Nanobody design against a low molecular weight protein arginine phosphatase

A leucine on one of the target's helices lay at the centre of this site, with a second leucine, charged residues and several loops around it. The target was the low molecular weight protein arginine phosphatase from Candidatus Methanollivieraceae, possibly one domain of it. Binding was never measured, and every structure and effect below came from prediction.

Target sequence: MPKSNHKKYKSILIVCSANTCRSPMAEAMLKKMIPDGIEIRSAGVSSIARNGGLMSLDARLALDDDEFYDEFFENFRTTSLRWHRDLIEQSDLILSMTREQKDKVLEFEEAKEKEVFTLKEFVRDDGSYKSSIFEDDISDPFGEDDSSYLRCREEIERCLKKVMEDVT

Starting nanobody: QVQLQESGGGLVQAGGSLRLSCAASGRTDDSPFMAWFRQTPGKEREFVAAIRWRSGKTLYADSVKGRLTISRGNAKNTVSLQMNVLKPDDTAVYYCAAIFSGADYNEAYWGQGTQVTVSS

Predicted starting complex, target first:
């Protein structure tokens, strides 16, 4: 998949299932990497995603002990894409954590003509598409130990550094 | 099946201290968080503090850092919230919560709450 890597994006929407763990961590880290110039938001695409919920405590603990992340955690509320399709319309780039989530985003009429990728797909340098469903997925650490959340954070962070290079 | 009983609330003057306790019964998961939230009339419950039971790692709201301390209690399956240098803005109903893996708050167990009133 070719990247329009010199395109200037004004708004990025990051999507996971419930908007409690992976996408909030991604939103927080990317906002810290790109403090202005690009609107960065996150939402959940699953039917279980709710508006007004809190970020996972395990997800917060996986981020650095940092005042920026403390403030993010306290102010963050979950968003369900089902009830906020305006987020799709307002976004120039939509990045999901998994292929399944990408496919769910593409079911929205508002996503027609939008750039929608998994995070790993977007940052892949070789331009090849791998057919394995797990090579493009960032696994859900839900229900696992502290180290699973840390590995998930680190994997997301590696991808986001490449996103920052591509969009700035 | 998890039951939570808060205690230690009351009336205290500004600058004073109070210690809240929460006893949990029925806990069998060794990974969950115990947390304190608070709520004033007309507002949503707001996060105060949490402790990850196994590791002892803690999180605090910025508004309470340095003044409030969450810790595991002396009795099995208890947590406490030591509240120092209390301000009138700390007046609220304080709720204890047991939060299971992934911090899905829809699966949290809540206590009935204990009132803390800080007079000026």
């Amino acid at each position: 998949m070719p990247k329009s890597n010199h395109k200037k994006y004004k708004s990025i929407l990051i999507v996971c299932s419930a908007n409690t763990c992976r996408s909030p961590m991604a939103e927080a880290m990317l906002k810290k990497m790109i403090p202005d110039g690009i609107e960065i938001r996150s939402a959940g695409v699953s039917s279980i995603a709710r508006n007004g919920g809190l970020m996972s405590l395990d997800a917060r603990l996986a981020l650095d002990d940092d005042e920026f992340y403390d403030e993010f955690f306290e102010n963050f509320r979950t968003t369900s894409l089902r009830w906020h399709r305006d987020l799709i319309e307002q976004s120039d780039l939509i990045l999901s954590m998994t292929r399944e989530q990408k496919d769910k985003v593409l079911e929205f009429e508002e996503a027609k003509e939008k750039e929608v990728f998994t995070l790993k797909e977007f940052v892949r340098d070789d331009g090849s598409y791998k057919s394995s469903i797990f090579e493009d997925d960032i696994s859900d650490p839900f229900g696992e130990d502290d180290s699973s959340y840390l590995r998930c954070r680190e994997e997301i962070e590696r991808c986001l550094k490449k996103v920052m290079e591509d969009v700035t | 099946q998890v039951q939570l009983q808060e205690s230690g609330g009351g009336l205290v003057q500004a600058g004073g201290s109070l210690r809240l306790s929460c006893a949990a019964s029925g806990r069998t998961d060794d990974s969950p968080f115990m947390a304190w939230f608070r709520q004033t009339p007309g507002k949503e419950r707001e996060f105060v503090a949490a402790i990850r039971w196994r590791s002892g790692k803690t999180l605090y709201a910025d508004s309470v850092k340095g003044r409030l301390t969450i810790s595991r209690g002396n009795a099995k399956n208890t947590v406490s919230l030591q509240m120092n240098v209390l301000k009138p803005d700390d007046t609220a109903v304080y709720y204890c919560a047991a939060i299971f893996s992934g911090a899905d708050y829809n699966e949290a167990y809540w206590g009935q709450g204990t009132q803390v009133t800080v007079s000026s």

Numbering runs sequentially along each chain, without an antibody scheme. That leucine, target L57, initially met binder F33, F47, A50 and L59. Each step mutated the parent sequence, meaning the best design so far.

1. D104→E and N106→E, both in CDR3, were predicted to strengthen binding. D104 had no steady contact, whereas the longer E104 reached target I48. N106 had rested against target R50; E106 instead hydrogen-bonded to target S56 and the backbone of L57, where an NH group can suit a carboxylate. The pose shifted, and binder E107 gained a salt bridge to target R50. Both mutations were carried forward.

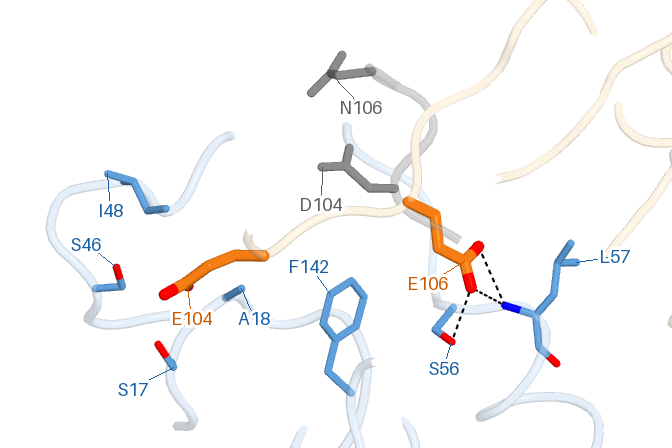
N106→E and D104→E near target I48, S56 and L57, with the old binder overlaid on the new pose, old side chains gray, new ones orange and target residues blue. The close-ups each come from a single predicted structure, whose polar contacts are dashed; the text follows the consensus of the predictions, so the two can differ.

2. With A50→I and T58→I in CDR2, the modelled interface deteriorated sharply, and no reliable pose emerged. A50 had sat against target L57, while T58 only grazed target L61. Isoleucine may have been too bulky for the alanine's space, though neither mutation was tested alone.

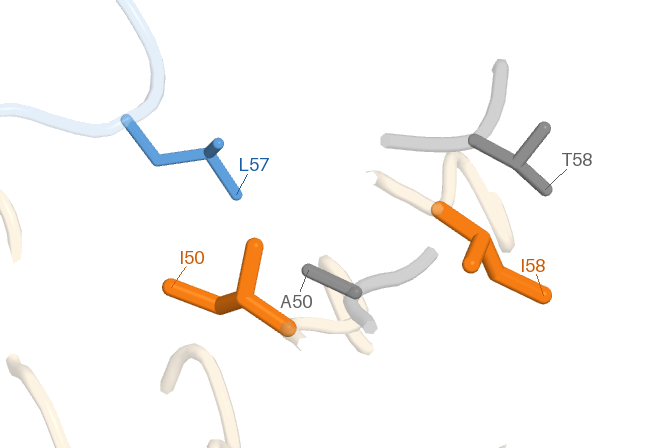
A50→I and T58→I beside target L57.

3. R52→K and K57→R in CDR2, with A103→G and A108→Y in CDR3, raised computed binding. R52 had formed a salt bridge with target D58; K52 bridged both D58 and D146. R57 kept the lysine's packing on target L61 and added a hydrogen bond to its backbone. Y108 covered target L54, which the alanine had not reached, while position 103 still only brushed target F142. Although E107 lost its salt bridge, all four mutations entered the parent sequence.

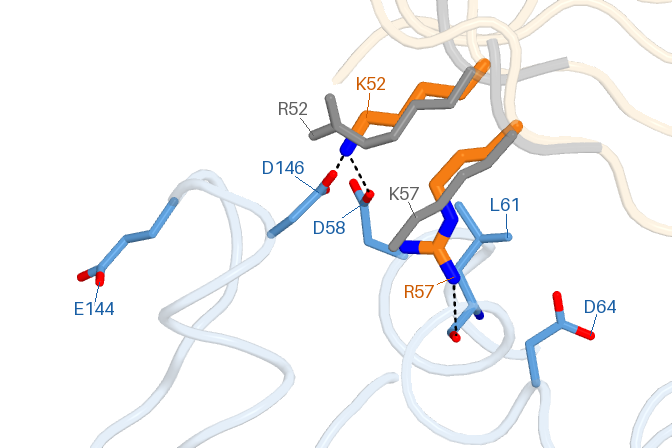
R52→K and K57→R near target D58, L61 and D146.

4. F33→Y, R57→K, L59→Y and Y105→R were expected to reduce affinity greatly. The complex could not be placed with confidence. In the parent sequence, F33 of CDR1 and L59 of CDR2 had both packed on the helix carrying target L61, and Y105 had lain along target A18, T20, A49 and R50. Added hydroxyls on that helix or an arginine near target R50 might each have been costly.

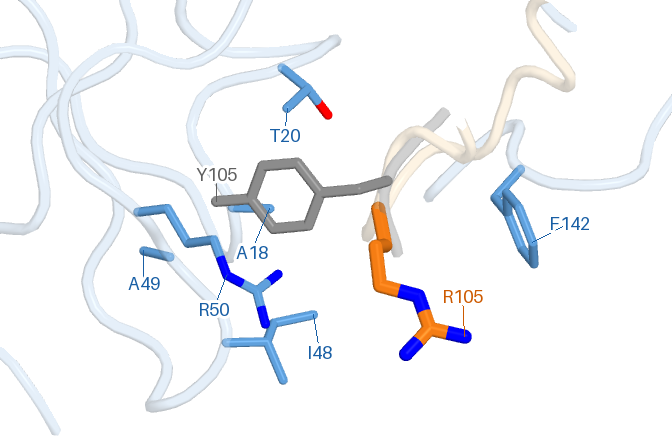
Y105→R near target A18, T20 and R50.

5. After R57→H and E106→Y, the modelled interaction got weaker. The shorter histidine lost the hold on target L61. Y106 packed on target S56 and F142 and hydrogen-bonded to D58, but gave up the glutamate's bonds to S56 and the L57 backbone. Removing a negative charge near target D58 apparently did not offset these losses.

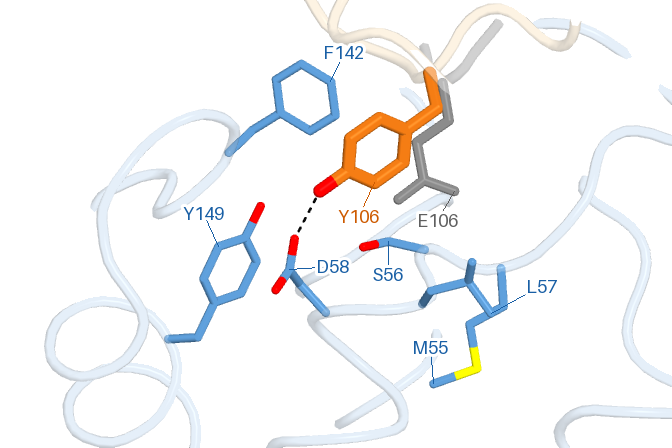
E106→Y near target S56, L57, D58 and F142.

6. L59→G with E104→S sent computed binding far down. No dependable pose remained. Glycine removed the side chain that had covered target R60 and L61, and serine was probably too short to reproduce the glutamate's contacts with target S17, A18 and I48.

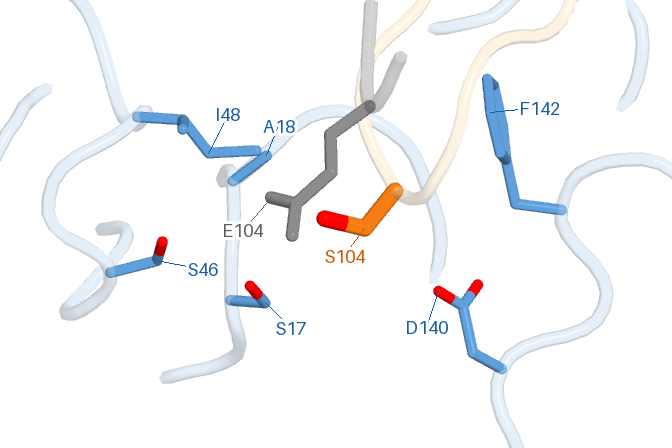
E104→S near target S17, A18 and I48.

7. L59→R and Y105→D were predicted to weaken binding severely. The binder's placement was uncertain, so new contacts could not be read. Both mutations put charges where uncharged side chains had packed, and the new arginine may have been repelled by target R60.

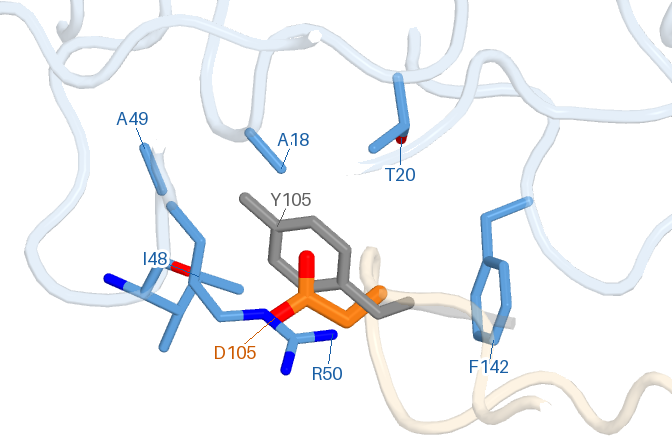
Y105→D near target A18, T20 and R50.

8. Under F33→S, T58→V, L59→F and Y105→F, the modelled interface deteriorated greatly. Serine only skimmed target L57 and D58, where the F33 ring had packed on these and L61. V58 made no steady contact, and F59 kept target L61 but lost R60. F105, lacking a hydroxyl, dropped the tyrosine's hydrogen bonds to the backbone of target A18 and R50. The pose shifted, plausibly because less of the helix was covered.

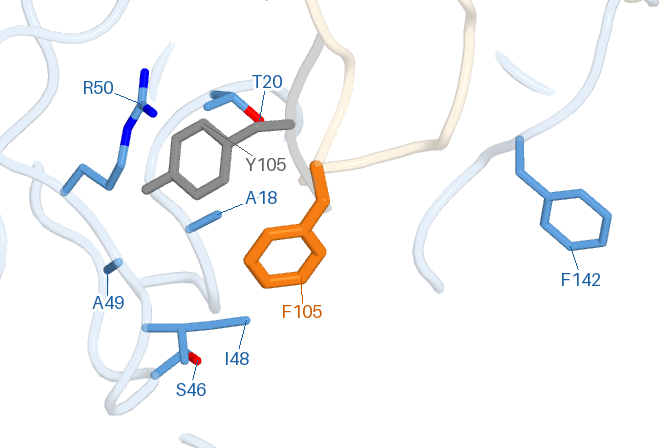
Y105→F near target A18, I48 and R50.

9. F33→W, T58→E, I99→N and E104→D were expected to cut affinity sharply. Tryptophan preserved the phenylalanine's contacts and added a hydrogen bond to target D58. However, polar N99 in CDR3 lost the isoleucine's packing on target L57, the shorter D104 let go of target S17, A18 and I48, and E58 found no partner. Binder Y105 also lost contacts, so the damage could not be assigned to one mutation.

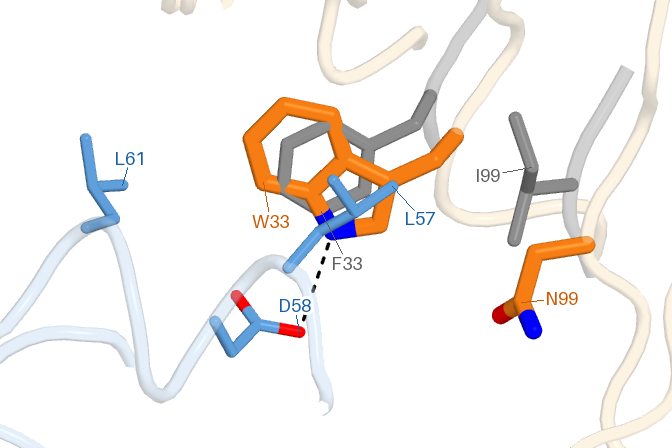
F33→W and I99→N near target L57, D58 and L61.

10. With L59→F and Y105→H, computed binding went down a long way. F59 touched more of the target than leucine had, adding L57 and F73, so more contact did not ensure a better design. H105 kept only glancing contact with target T20 and I48, and binder E104 ended up near the like charge of target D140.

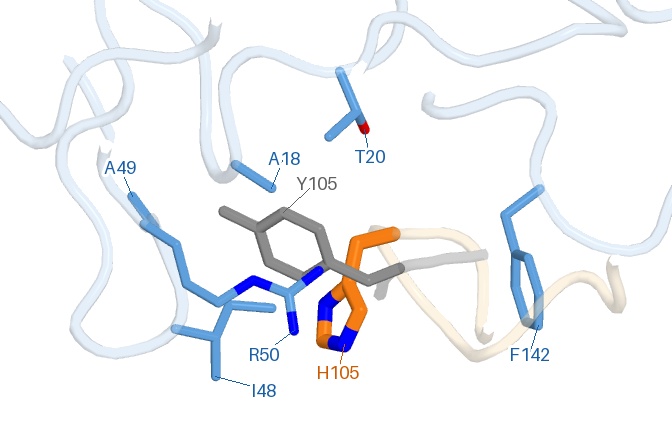
Y105→H near target T20, I48 and R50.

11. R57→Q and Y105→F left predicted binding essentially unchanged. Glutamine still packed on target L61 without the backbone hydrogen bond. F105 lay against target A18, I48 and R50, also without hydrogen bonds. These bonds therefore seemed dispensable, and the loss in step 8 more likely arose from its other mutations. The parent sequence was retained.

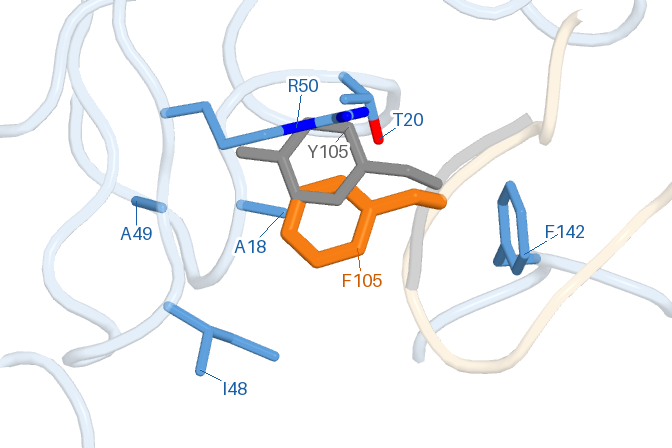
Y105→F beside target A18, I48 and R50.

12. S101→L and Y105→I in CDR3 were expected to enhance affinity. Serine had hardly reached target F142, whereas leucine packed against it, a natural match of nonpolar side chains. I105 exchanged the tyrosine's broad contacts for packing on target R50 alone. The new contact at 101 offered the simpler explanation, but it was not isolated. Both mutations were kept.

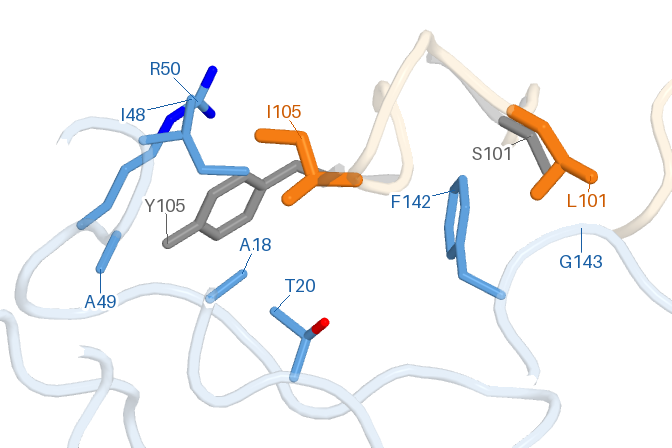
Y105→I and S101→L near target R50 and F142.

13. L59→V, I99→R, L101→Q and Y108→H made the modelled interaction much weaker. The prediction settled on no trustworthy pose. The replaced residues had packed on target R60 and L61, L57, F142 and L54, respectively, and smaller or more polar substitutes probably suited these largely hydrophobic surfaces poorly.

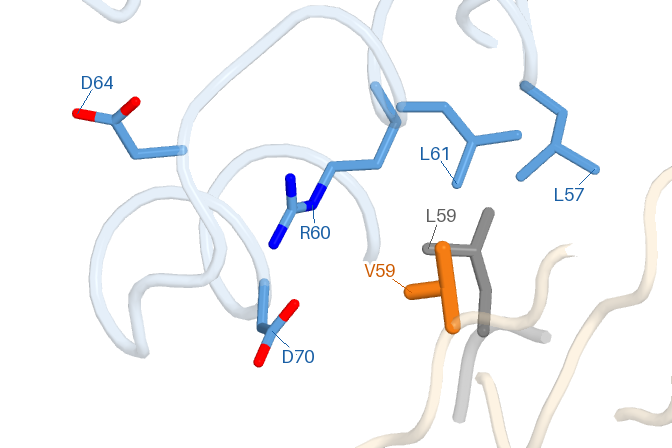
L59→V near target L57, R60 and L61.

14. L59→Y, I99→A, L101→D and G103→K were predicted to weaken binding greatly. Y59 held target L61 but not R60, and alanine fell short of target L57. Charged D101 lost the leucine's packing and merely grazed target F142, as did K103. The pose shifted, taking binder F33 and K52 off target L61.

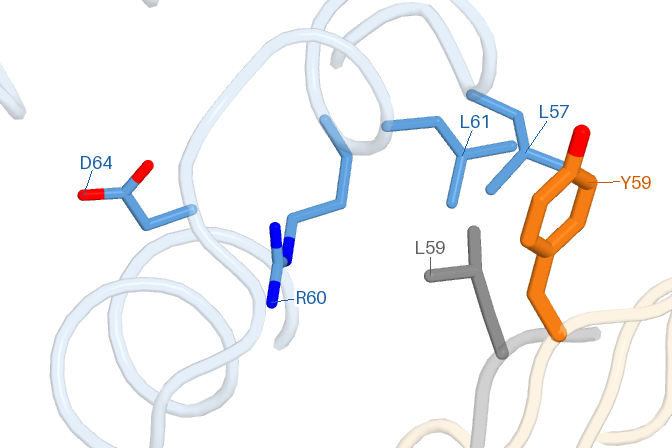
L59→Y near target R60 and L61.

15. Following I99→G and Y108→R, computed binding dropped steeply. R108 still packed on target L54 and added a hydrogen bond to the backbone of target M55, but glycine abandoned target L57. In the shifted pose, binder F33 and L59 both lost target L61, suggesting that I99 had helped seat the binder on the helix.

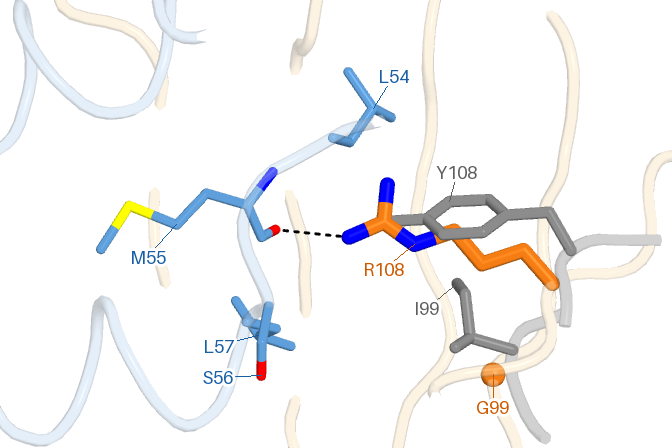
Y108→R and I99→G near target L54, M55 and L57.

16. With L101→T, G102→Y, I105→W and E106→S, the modelled interface deteriorated. Tryptophan spread beyond target R50 to A18, T20, A49 and G53, and binder E104 gained a salt bridge to target R22. Yet neither T101 nor Y102 held target F142, and S106 lost the glutamate's hydrogen bonds to target S56 and L57. Those losses presumably outweighed the gains.

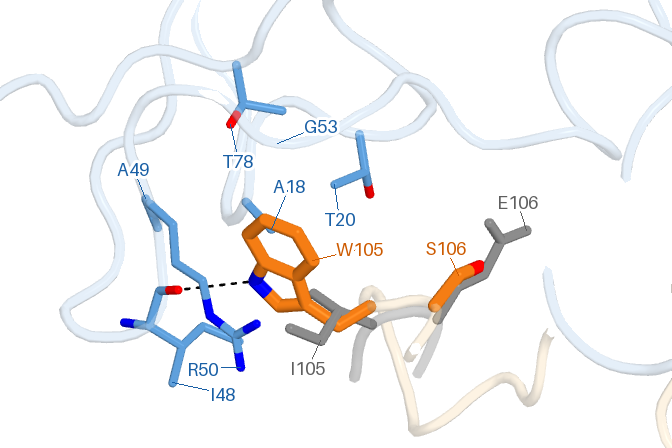
I105→W and E106→S near target A18, T20 and R50.

The best design came from step 12 and carried R52→K, K57→R, S101→L, A103→G, D104→E, Y105→I, N106→E and A108→Y. Its interface was confidently modelled, and its predicted binding was far stronger than that of the starting nanobody.

Final sequence: QVQLQESGGGLVQAGGSLRLSCAASGRTDDSPFMAWFRQTPGKEREFVAAIKWRSGRTLYADSVKGRLTISRGNAKNTVSLQMNVLKPDDTAVYYCAAIFLGGEIEEYYWGQGTQVTVSS

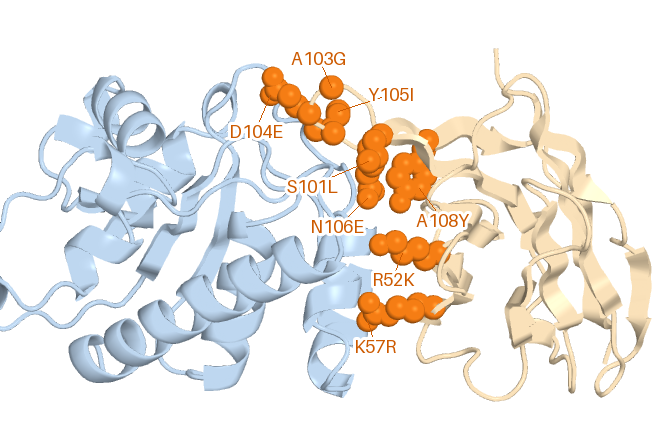
The whole final complex, with the target pale blue, the binder pale orange and side chains differing from the start as orange spheres.

Overall, the predictions favored hydrophobic cover of the target's L57–L61 helix by binder F33, A50, L59 and I99, flanked by leucine at 101 on target F142 and tyrosine at 108 on target L54. They also favored positive side chains at 52 and 57 near target D58 and D146, although glutamine was tolerated at 57. Glutamates were preferred at 104, reaching target I48, and at 106, bonding to target S56 and the L57 backbone. Framework salt bridges from binder E44 to target R77 and binder K65 to target D70 completed the interface. Position 105 accommodated tyrosine, phenylalanine or isoleucine against target R50.

The predictions argued against charge at 105, short side chains at 104 and 106, and small or polar ones at 99 and 101. Every design that altered binder F33, A50, T58, L59 or I99 fared far worse. Because mutations always came in groups, these preferences remained inferences.